# Substitutions in a minibinder modelled against a Hydrogenophilales nuclease

The target was a nuclease from unclassified Hydrogenophilales, possibly a single domain of it.

Target sequence: MDATNTQHKIRLAGIDSPEKSQPFGQVCKKSLSDLAYDHVASVESTKLDRYGRVIGKVLVNGQDVNLQQVRRGCGWHYKKYQNEQILDDRLIYNAAEESARASKVGLWADHEPVPPWEWRKVRRK

Starting minibinder sequence: GSDDRLIRLRFTFREKDMSREQVRARVVAEAEEIFRQFPGATSAELDGHLRRADGRIVPVAKLRLTR

Predicted structure:
């Protein structure tokens, strides 16, 4: 009974973000928190993932927080999660990731960034 | 106010996927983790809503917490 095991209760639809233990994980968690403080964050969800996390698009003042995380280099636009998104979002998120990569922002400043889905395969704990 | 580090989360779930009781339980579960997810917060407000088939959004649960 490890009550200190961190639970990520909200999963941002269409993106995969660095794990807490992964490089940039704490920075990106803080980035997400900074977007949400002192505002109303609306979580539009249609389902839970297999781990019981709420999958949703988070909006603050009409702004898509999921997209802002991609723009800041705090999220991968992960092709396997695209079915969680409407088509317009898929195109916008793809362009945002390409721009973040080209500008080397956030996680893209790393020479060899490891995607979170690969990180989980090696360091599942 | 802006002096308080308040987190306000408004969840909207589809009525066909979740009952009112399930929404209430989910909001409580999210509340149990809120200050771990947002360690800078001094208070939190969590609202749970259901979206009906006709598009109307109905409130189901509201929790307010301070640390």
């Amino acid at each position: 009974m490890d009550a200190t095991n961190t639970q990520h209760k909200i999963r941002l639809a269409g993106i995969d973000s660095p794990e807490k233990s992964q490089p940039f994980g704490q920075v990106c968690k803080k980035s997400l928190s900074d977007l949400a403080y002192d505002h109303v964050a609306s979580v539009e969800s249609t389902k839970l993932d297999r781990y019981g996390r709420v999958i949703g698009k988070v909006l603050v003042n009409g702004q898509d927080v999921n997209l802002q995380q991609v723009r800041r280099g705090c999220g991968w636009h992960y092709k396997k999660y695209q079915n969680e998104q409407i088509l317009d979002d898929r195109l916008i998120y793809n362009a945002a990731e390409e721009s973040a990569r080209a500008s080397k922002v956030g996680l893209w400043a790393d020479h060899e960034p490891v995607p979170p889905w690969e990180w989980r395969k090696v360091r599942r704990k | 106010g802006s002096d308080d580090r308040l987190i306000r989360l408004r969840f909207t779930f589809r009525e066909k996927d979740m009952s009112r009781e399930q929404v209430r339980a989910r909001v409580v579960a999210e509340a149990e983790e809120i200050f771990r997810q947002f360690p800078g917060a001094t208070s939190a407000e969590l609202d749970g809503h259901l979206r009906r088939a006709d598009g109307r959004i109905v409130p189901v649960a509201k929790l307010r917490l301070t640390r």

All structures and outcomes described here were predicted computationally, not measured by experiment.

## R5→V and F38→T

R5→V in the binder's first strand, combined with F38→T in a loop, was disfavored by the calculation relative to the starting design, which served as the initial reference. Neither sequence could be placed reliably on the target, so contacts offered no explanation.

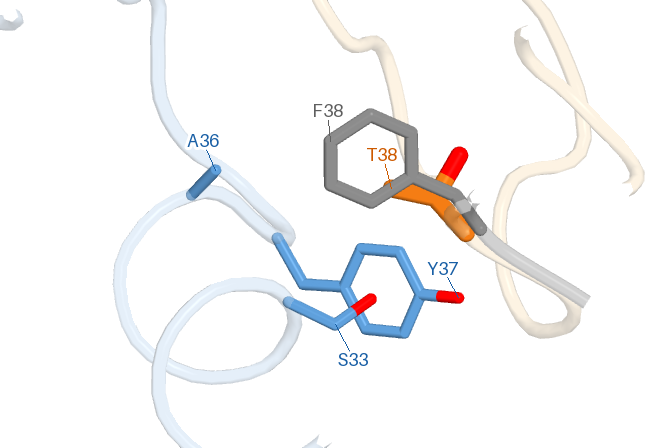
Binder F38→T near target S33, A36 and Y37, with the old side chain gray, the new one orange and target residues blue. Each close-up shows one of several predicted models, with close polar atoms joined by dashes; the description keeps to bonds found in a majority of the models.

## R8→L and R51→N

The modelled interaction was essentially unchanged by R8→L and R51→N, and the reference was retained. Binder L8, in the first strand, lay against target H39 and V40 and formed a backbone hydrogen bond with target A41. Binder N51, in the second strand, made no persistent contact.

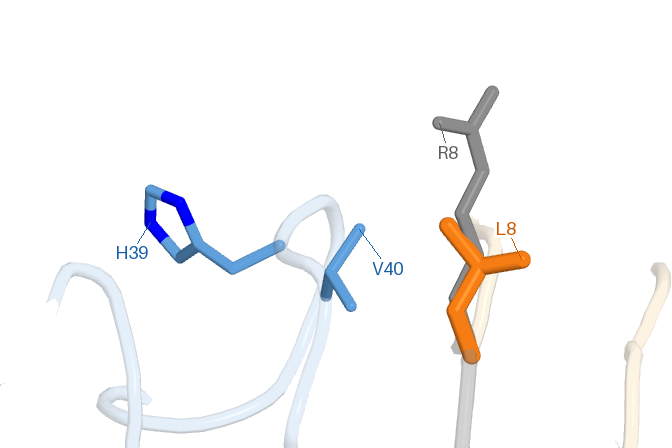
Binder R8→L with target H39 and V40.

## R8→E and F38→A

R8→E with F38→A was likewise neutral in the calculation and was not kept. Binder E8 touched target V40 and formed the same backbone bond with A41 as leucine had, suggesting tolerance of quite different side chains. Binder A38 only grazed target L32, S33 and Y37.

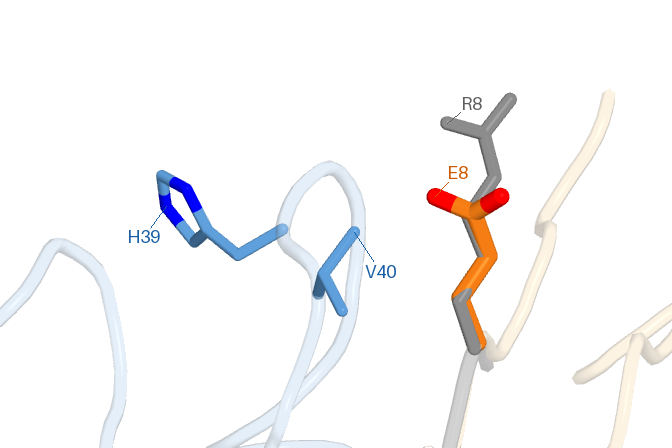
Binder R8→E with target H39 and V40.

## M18→F and Q37→R

With M18→F in a loop and Q37→R in the first helix, the modelled interaction became weaker. Like the reference, this variant had no well-defined position on the target, leaving the decline unexplained.

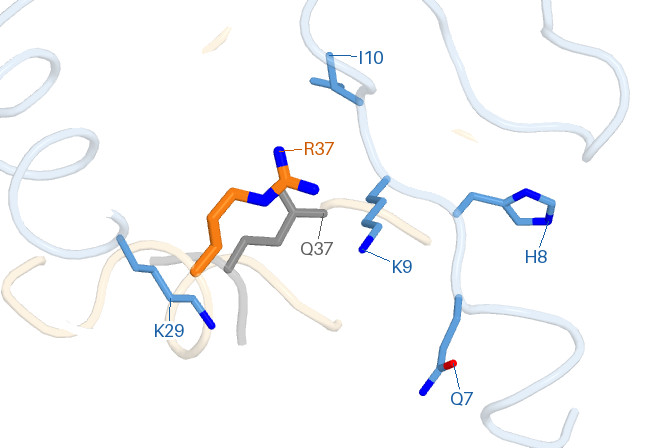
Binder Q37→R with target Q7, H8, K9, I10 and K29.

## F11→M and R26→F

The calculation disfavored F11→M in the first strand together with R26→F in the first helix. Placement remained uncertain, so the loss could not be traced to any contact.

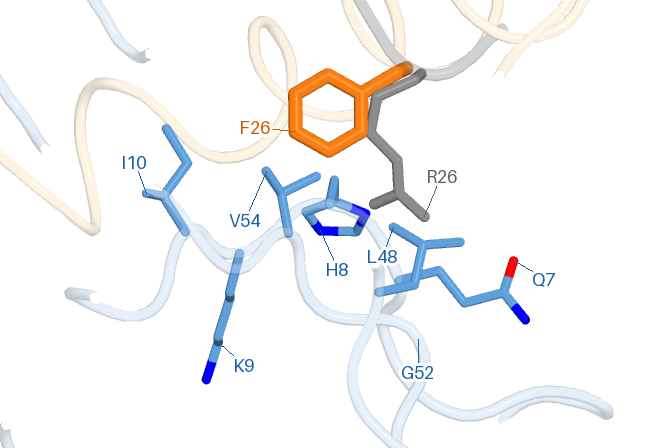
Binder R26→F with target Q7, H8, K9, I10, L48, G52 and V54.

## R5→H and I7→L

R5→H and I7→L made the modelled interaction much stronger, and this variant became the reference. Where the starting design had lacked a defined arrangement, binder H5 now rested against target Y37 and D38 and hydrogen-bonded to D38, while binder L7 also contacted Y37.

Histidine offers both a flat ring and a hydrogen-bonding group, which plausibly suited adjacent aromatic and acidic residues. Leucine supplied a nonpolar surface for the tyrosine. Their individual contributions were not separated.

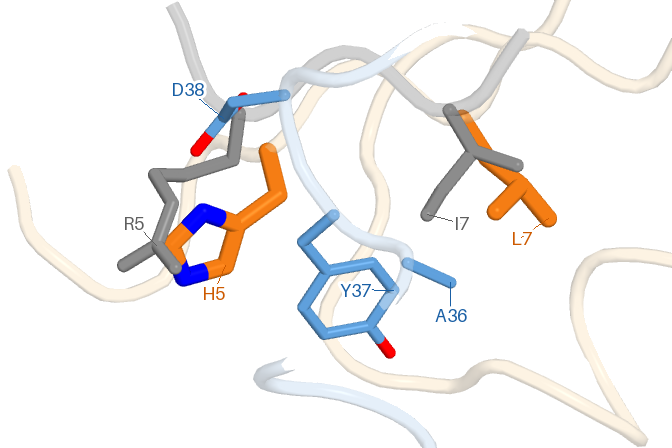
Binder R5→H and I7→L with target A36, Y37 and D38.

## H5→R and R26→A

The pair H5→R and R26→A was strongly disfavored by the calculation. Binder R5 still touched target Y37 but exchanged the histidine's D38 contacts for a salt bridge with target D34. Binder R26 had hydrogen-bonded to the target G52 backbone and lain against V54, whereas alanine contacted only L48.

Binder L6 also lost a hydrogen bond to target D38, and binder F38 left target Y37. New contacts from binder F11 to target V54 and from binder E30 to target K9 and I10 apparently did not compensate.

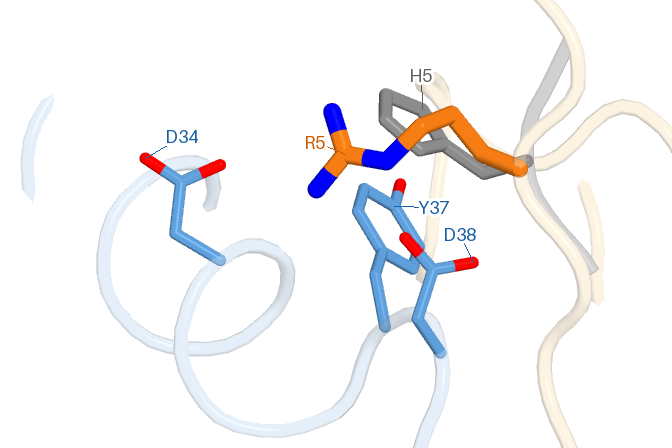
Binder H5→R with target D34, Y37 and D38.

## H5→R and L6→P

Combining H5→R with L6→P greatly weakened the modelled interaction, and the binder could no longer be positioned reliably. In the reference, the backbone of binder L6 hydrogen-bonded to target D38. Proline lacks an amide hydrogen and distorts strands, so it may have disrupted this pairing, although the histidine was removed too.

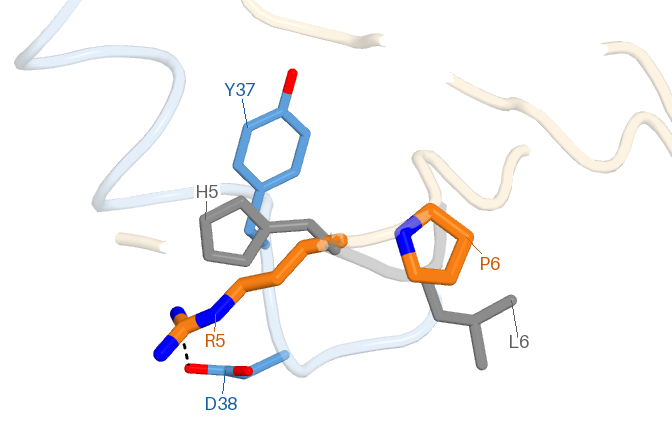
Binder H5→R and L6→P with target Y37 and D38.

## L6→R and E33→D

L6→R with E33→D was favored by the calculation and carried forward as the reference. Binder R6 preserved the leucine's backbone bonds to target D38. In the helix, the shorter D33 gave up the contact that E33 had made with target H8. These contacts did not account for the gain.

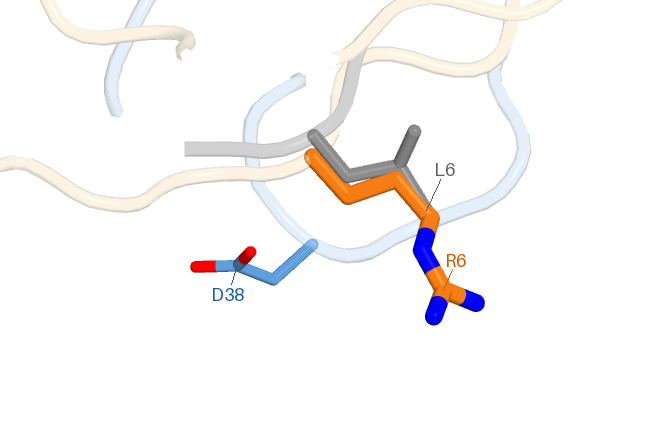
Binder L6→R with target D38.

## E30→D and G40→A

A much weaker modelled interaction followed E30→D and G40→A, with no dependable placement. Binder E30 had touched target H8, and the backbone of binder G40 had hydrogen-bonded to target Y37. Aspartate may have been too short, or alanine may have restricted a loop conformation accessible to glycine.

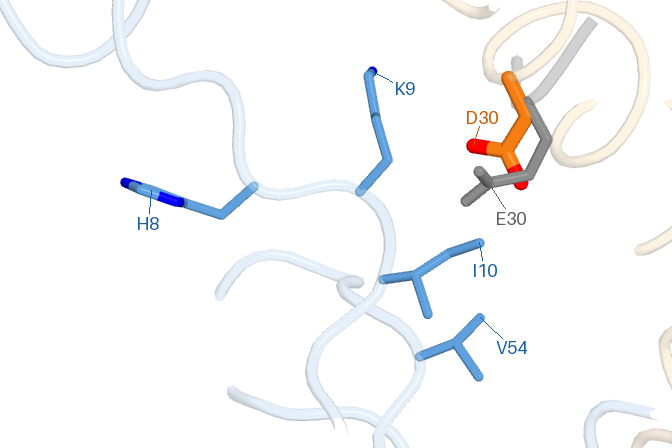
Binder E30→D with target H8, K9, I10 and V54.

## L7→Y and F11→V

The calculation strongly disfavored L7→Y with F11→V, and the complex became ill-defined. Binder L7 had contacted target Y37, and binder F11 had covered target I10 and V43. Tyrosine could have crowded the first site, while valine offered less hydrophobic surface to the second.

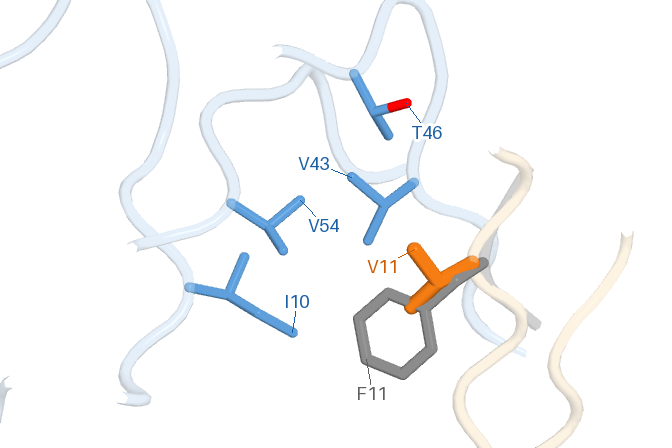
Binder F11→V with target I10, V43, T46 and V54.

## F13→Y and A41→L

F13→Y and A41→L sharply weakened the modelled interaction and left the binder's position unresolved. Binder F13, in the first strand, had lain against target S45 and V54, while binder A41, in a loop, only brushed target Y37. Both substitutions added bulk, and either the hydroxyl or the leucine may have lacked room.

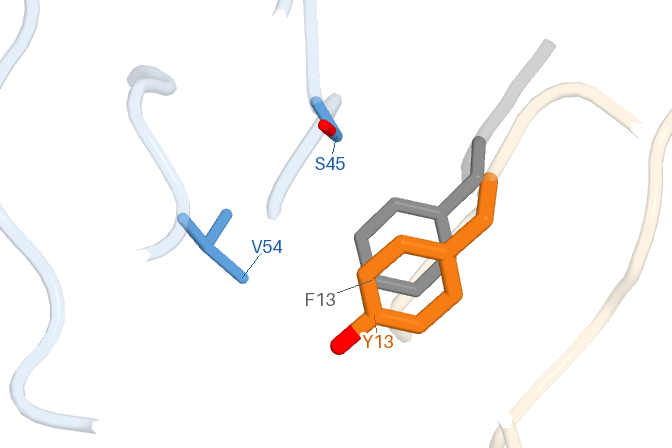
Binder F13→Y with target S45 and V54.

## R6→E and A41→G

R6→E with A41→G made no appreciable difference to the modelled interaction, so the reference stood. Binder position 6 kept its backbone bonds to target D38 despite the charge reversal, suggesting that its main chain mattered more than its charge.

A backbone hydrogen bond to target Y37 shifted from binder G40 to G41. Binder L7, R36 and Q37 also gained contacts with target A36, K29 and I10, respectively, without net benefit.

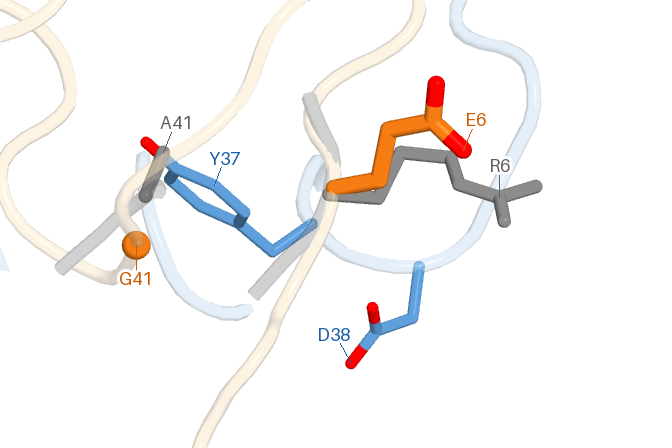
Binder R6→E and A41→G with target Y37 and D38.

## H5→R and E30→T

The variant carrying H5→R and E30→T was heavily disfavored by the calculation. Binder R5 kept the Y37 contact and replaced the histidine's hydrogen bond to target D38 with a salt bridge, while binder T30 lost the glutamate's contact with target H8. Binder F38 and A41 gained interactions with target Y37.

Every return to arginine had thus fared poorly, even with a salt bridge. This suggested a preference for histidine, although a second substitution was always present.

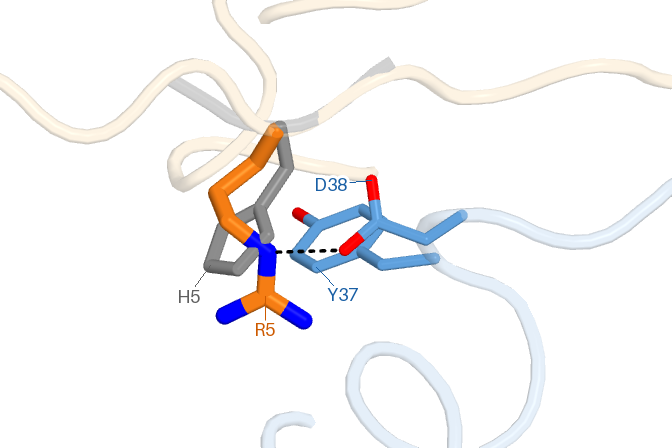
Binder H5→R with target Y37 and D38.

## T12→L and F38→K

With T12→L and F38→K, the modelled interaction became far weaker and no reliable arrangement emerged. Binder T12 had paired through its backbone with target V43 and S45, and binder F38 had rested against target Y37. Leucine may have supported the strand less well than β-branched threonine, and lysine removed an aromatic contact.

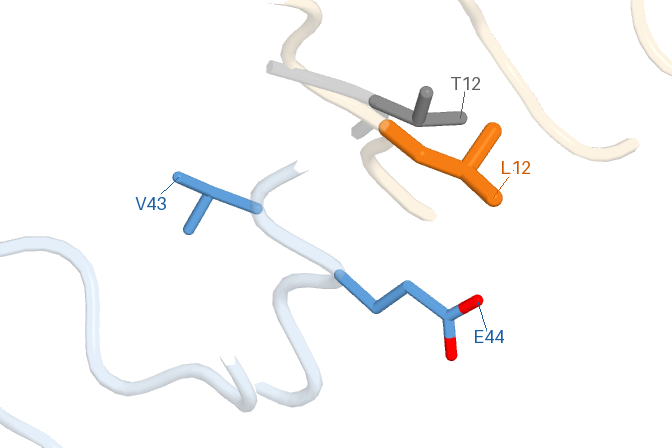
Binder T12→L with target V43 and E44.

## F11→W and R26→K

F11→W together with R26→K was strongly disfavored by the calculation, and placement became uncertain. Tryptophan may have been too large for the phenylalanine's site on target I10 and V43. Binder R26 had hydrogen-bonded to target H8 and the G52 backbone while touching V54. Lysine conserved the charge but lacked the branched guanidinium group suited to such bridging.

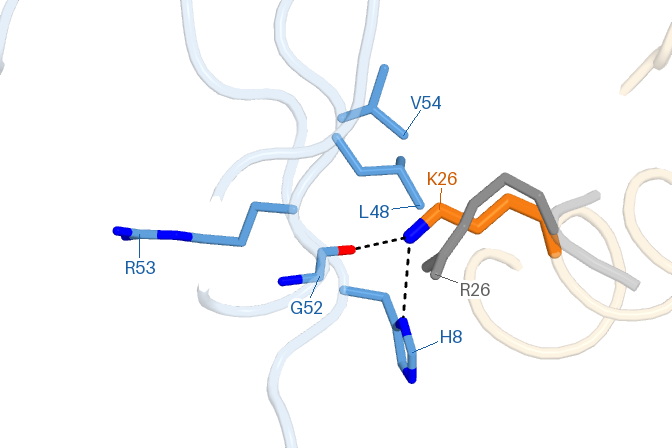
Binder R26→K with target H8, L48, G52, R53 and V54.

## E30→D and F38→M

The modelled interaction weakened greatly with E30→D and F38→M. The binder lost its defined position, including the contacts of E30 with target H8 and of F38 with target Y37. Both D30 variants had now behaved this way, casting suspicion on the short acidic side chain without isolating it.

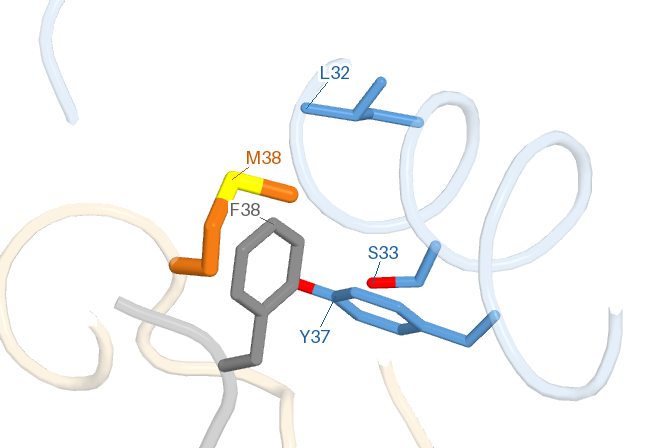
Binder F38→M with target L32, S33 and Y37.

## T12→I and E30→L

The calculation favored T12→I with E30→L, which became the reference. Binder I12 retained the backbone pairing with target V43 and S45 and added a contact with E44. Unlike the leucine tried earlier, it preserved β-branching, which generally suits strands. At binder position 30, contact moved from target H8 to V54, a plausible hydrophobic partner for leucine.

Binder D33 now touched target H8 and hydrogen-bonded to its backbone, and binder Q37 bonded to the target I10 backbone. Binder R10 lost contact with target V40. Neither substitution could be credited alone.

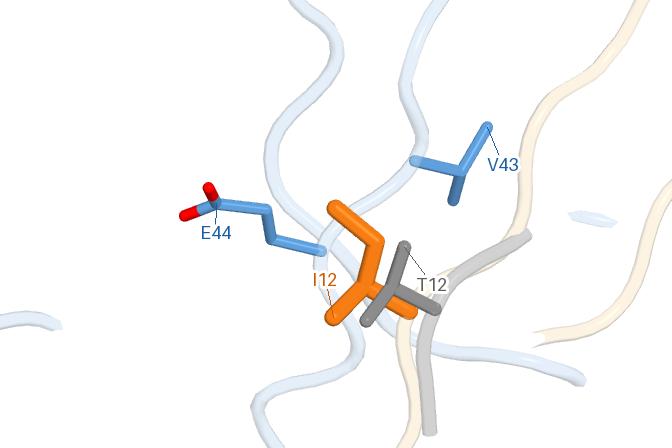
Binder T12→I with target V43 and E44.

## L7→K and L30→I

L7→K and L30→I produced a far weaker modelled interaction, without a credible placement. The two binder leucines had contacted target Y37 and V54, respectively. Lysine introduced charge at a nonpolar contact, and β-branched isoleucine may have fitted the helix less well than leucine.

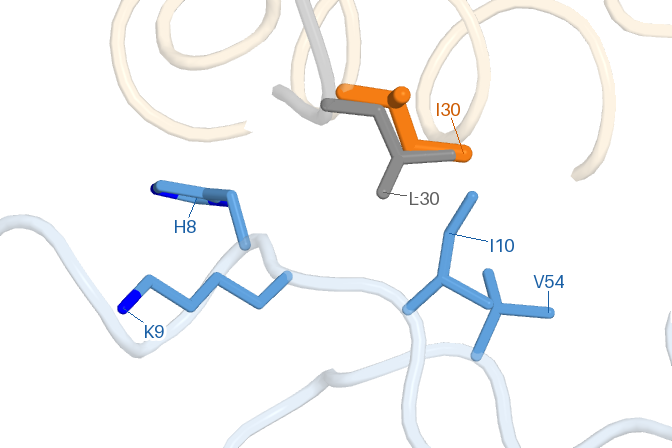
Binder L30→I with target H8, K9, I10 and V54.

## Final design and predicted preferences

The best design carried R5→H, L6→R, I7→L, T12→I, E30→L and E33→D. Its modelled interaction was much stronger than that of the starting design, and its interface was predicted with confidence.

Final sequence: GSDDHRLRLRFIFREKDMSREQVRARVVALAEDIFRQFPGATSAELDGHLRRADGRIVPVAKLRLTR

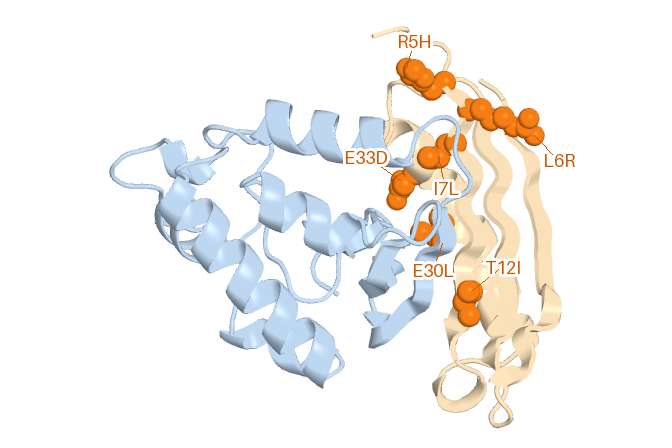
The final complex, with the target pale blue, the binder pale orange and side chains differing from the start as orange spheres.

The predictions favored a binder strand running along the target, with positions 6, 8, 10 and 12 pairing through their backbones with target D38, A41, V43 and S45. Position 6 accepted leucine or either charge, whereas position 12 did best with β-branched residues. On the same strand, a hydrogen-bonding ring at H5 and an aliphatic L7 suited target Y37 and D38, and the aromatic F11 and F13 covered target I10, V43 and V54.

In the binder helix, the predictions favored arginine at 26 for reaching the target G52 backbone and leucine at 30 against V54, with polar D33 and Q37 bonding to the target backbone at H8 and I10. The following loop met target Y37 with aromatic F38 and small residues at 40 and 41.

Disfavored variants included those with arginine at binder position 5, proline at 6, tyrosine or lysine at 7, short or β-branched residues at 30, added bulk at 40 or 41, or replacements of F11, F13 or R26. Because substitutions were always made in pairs, these predicted preferences remained inferences.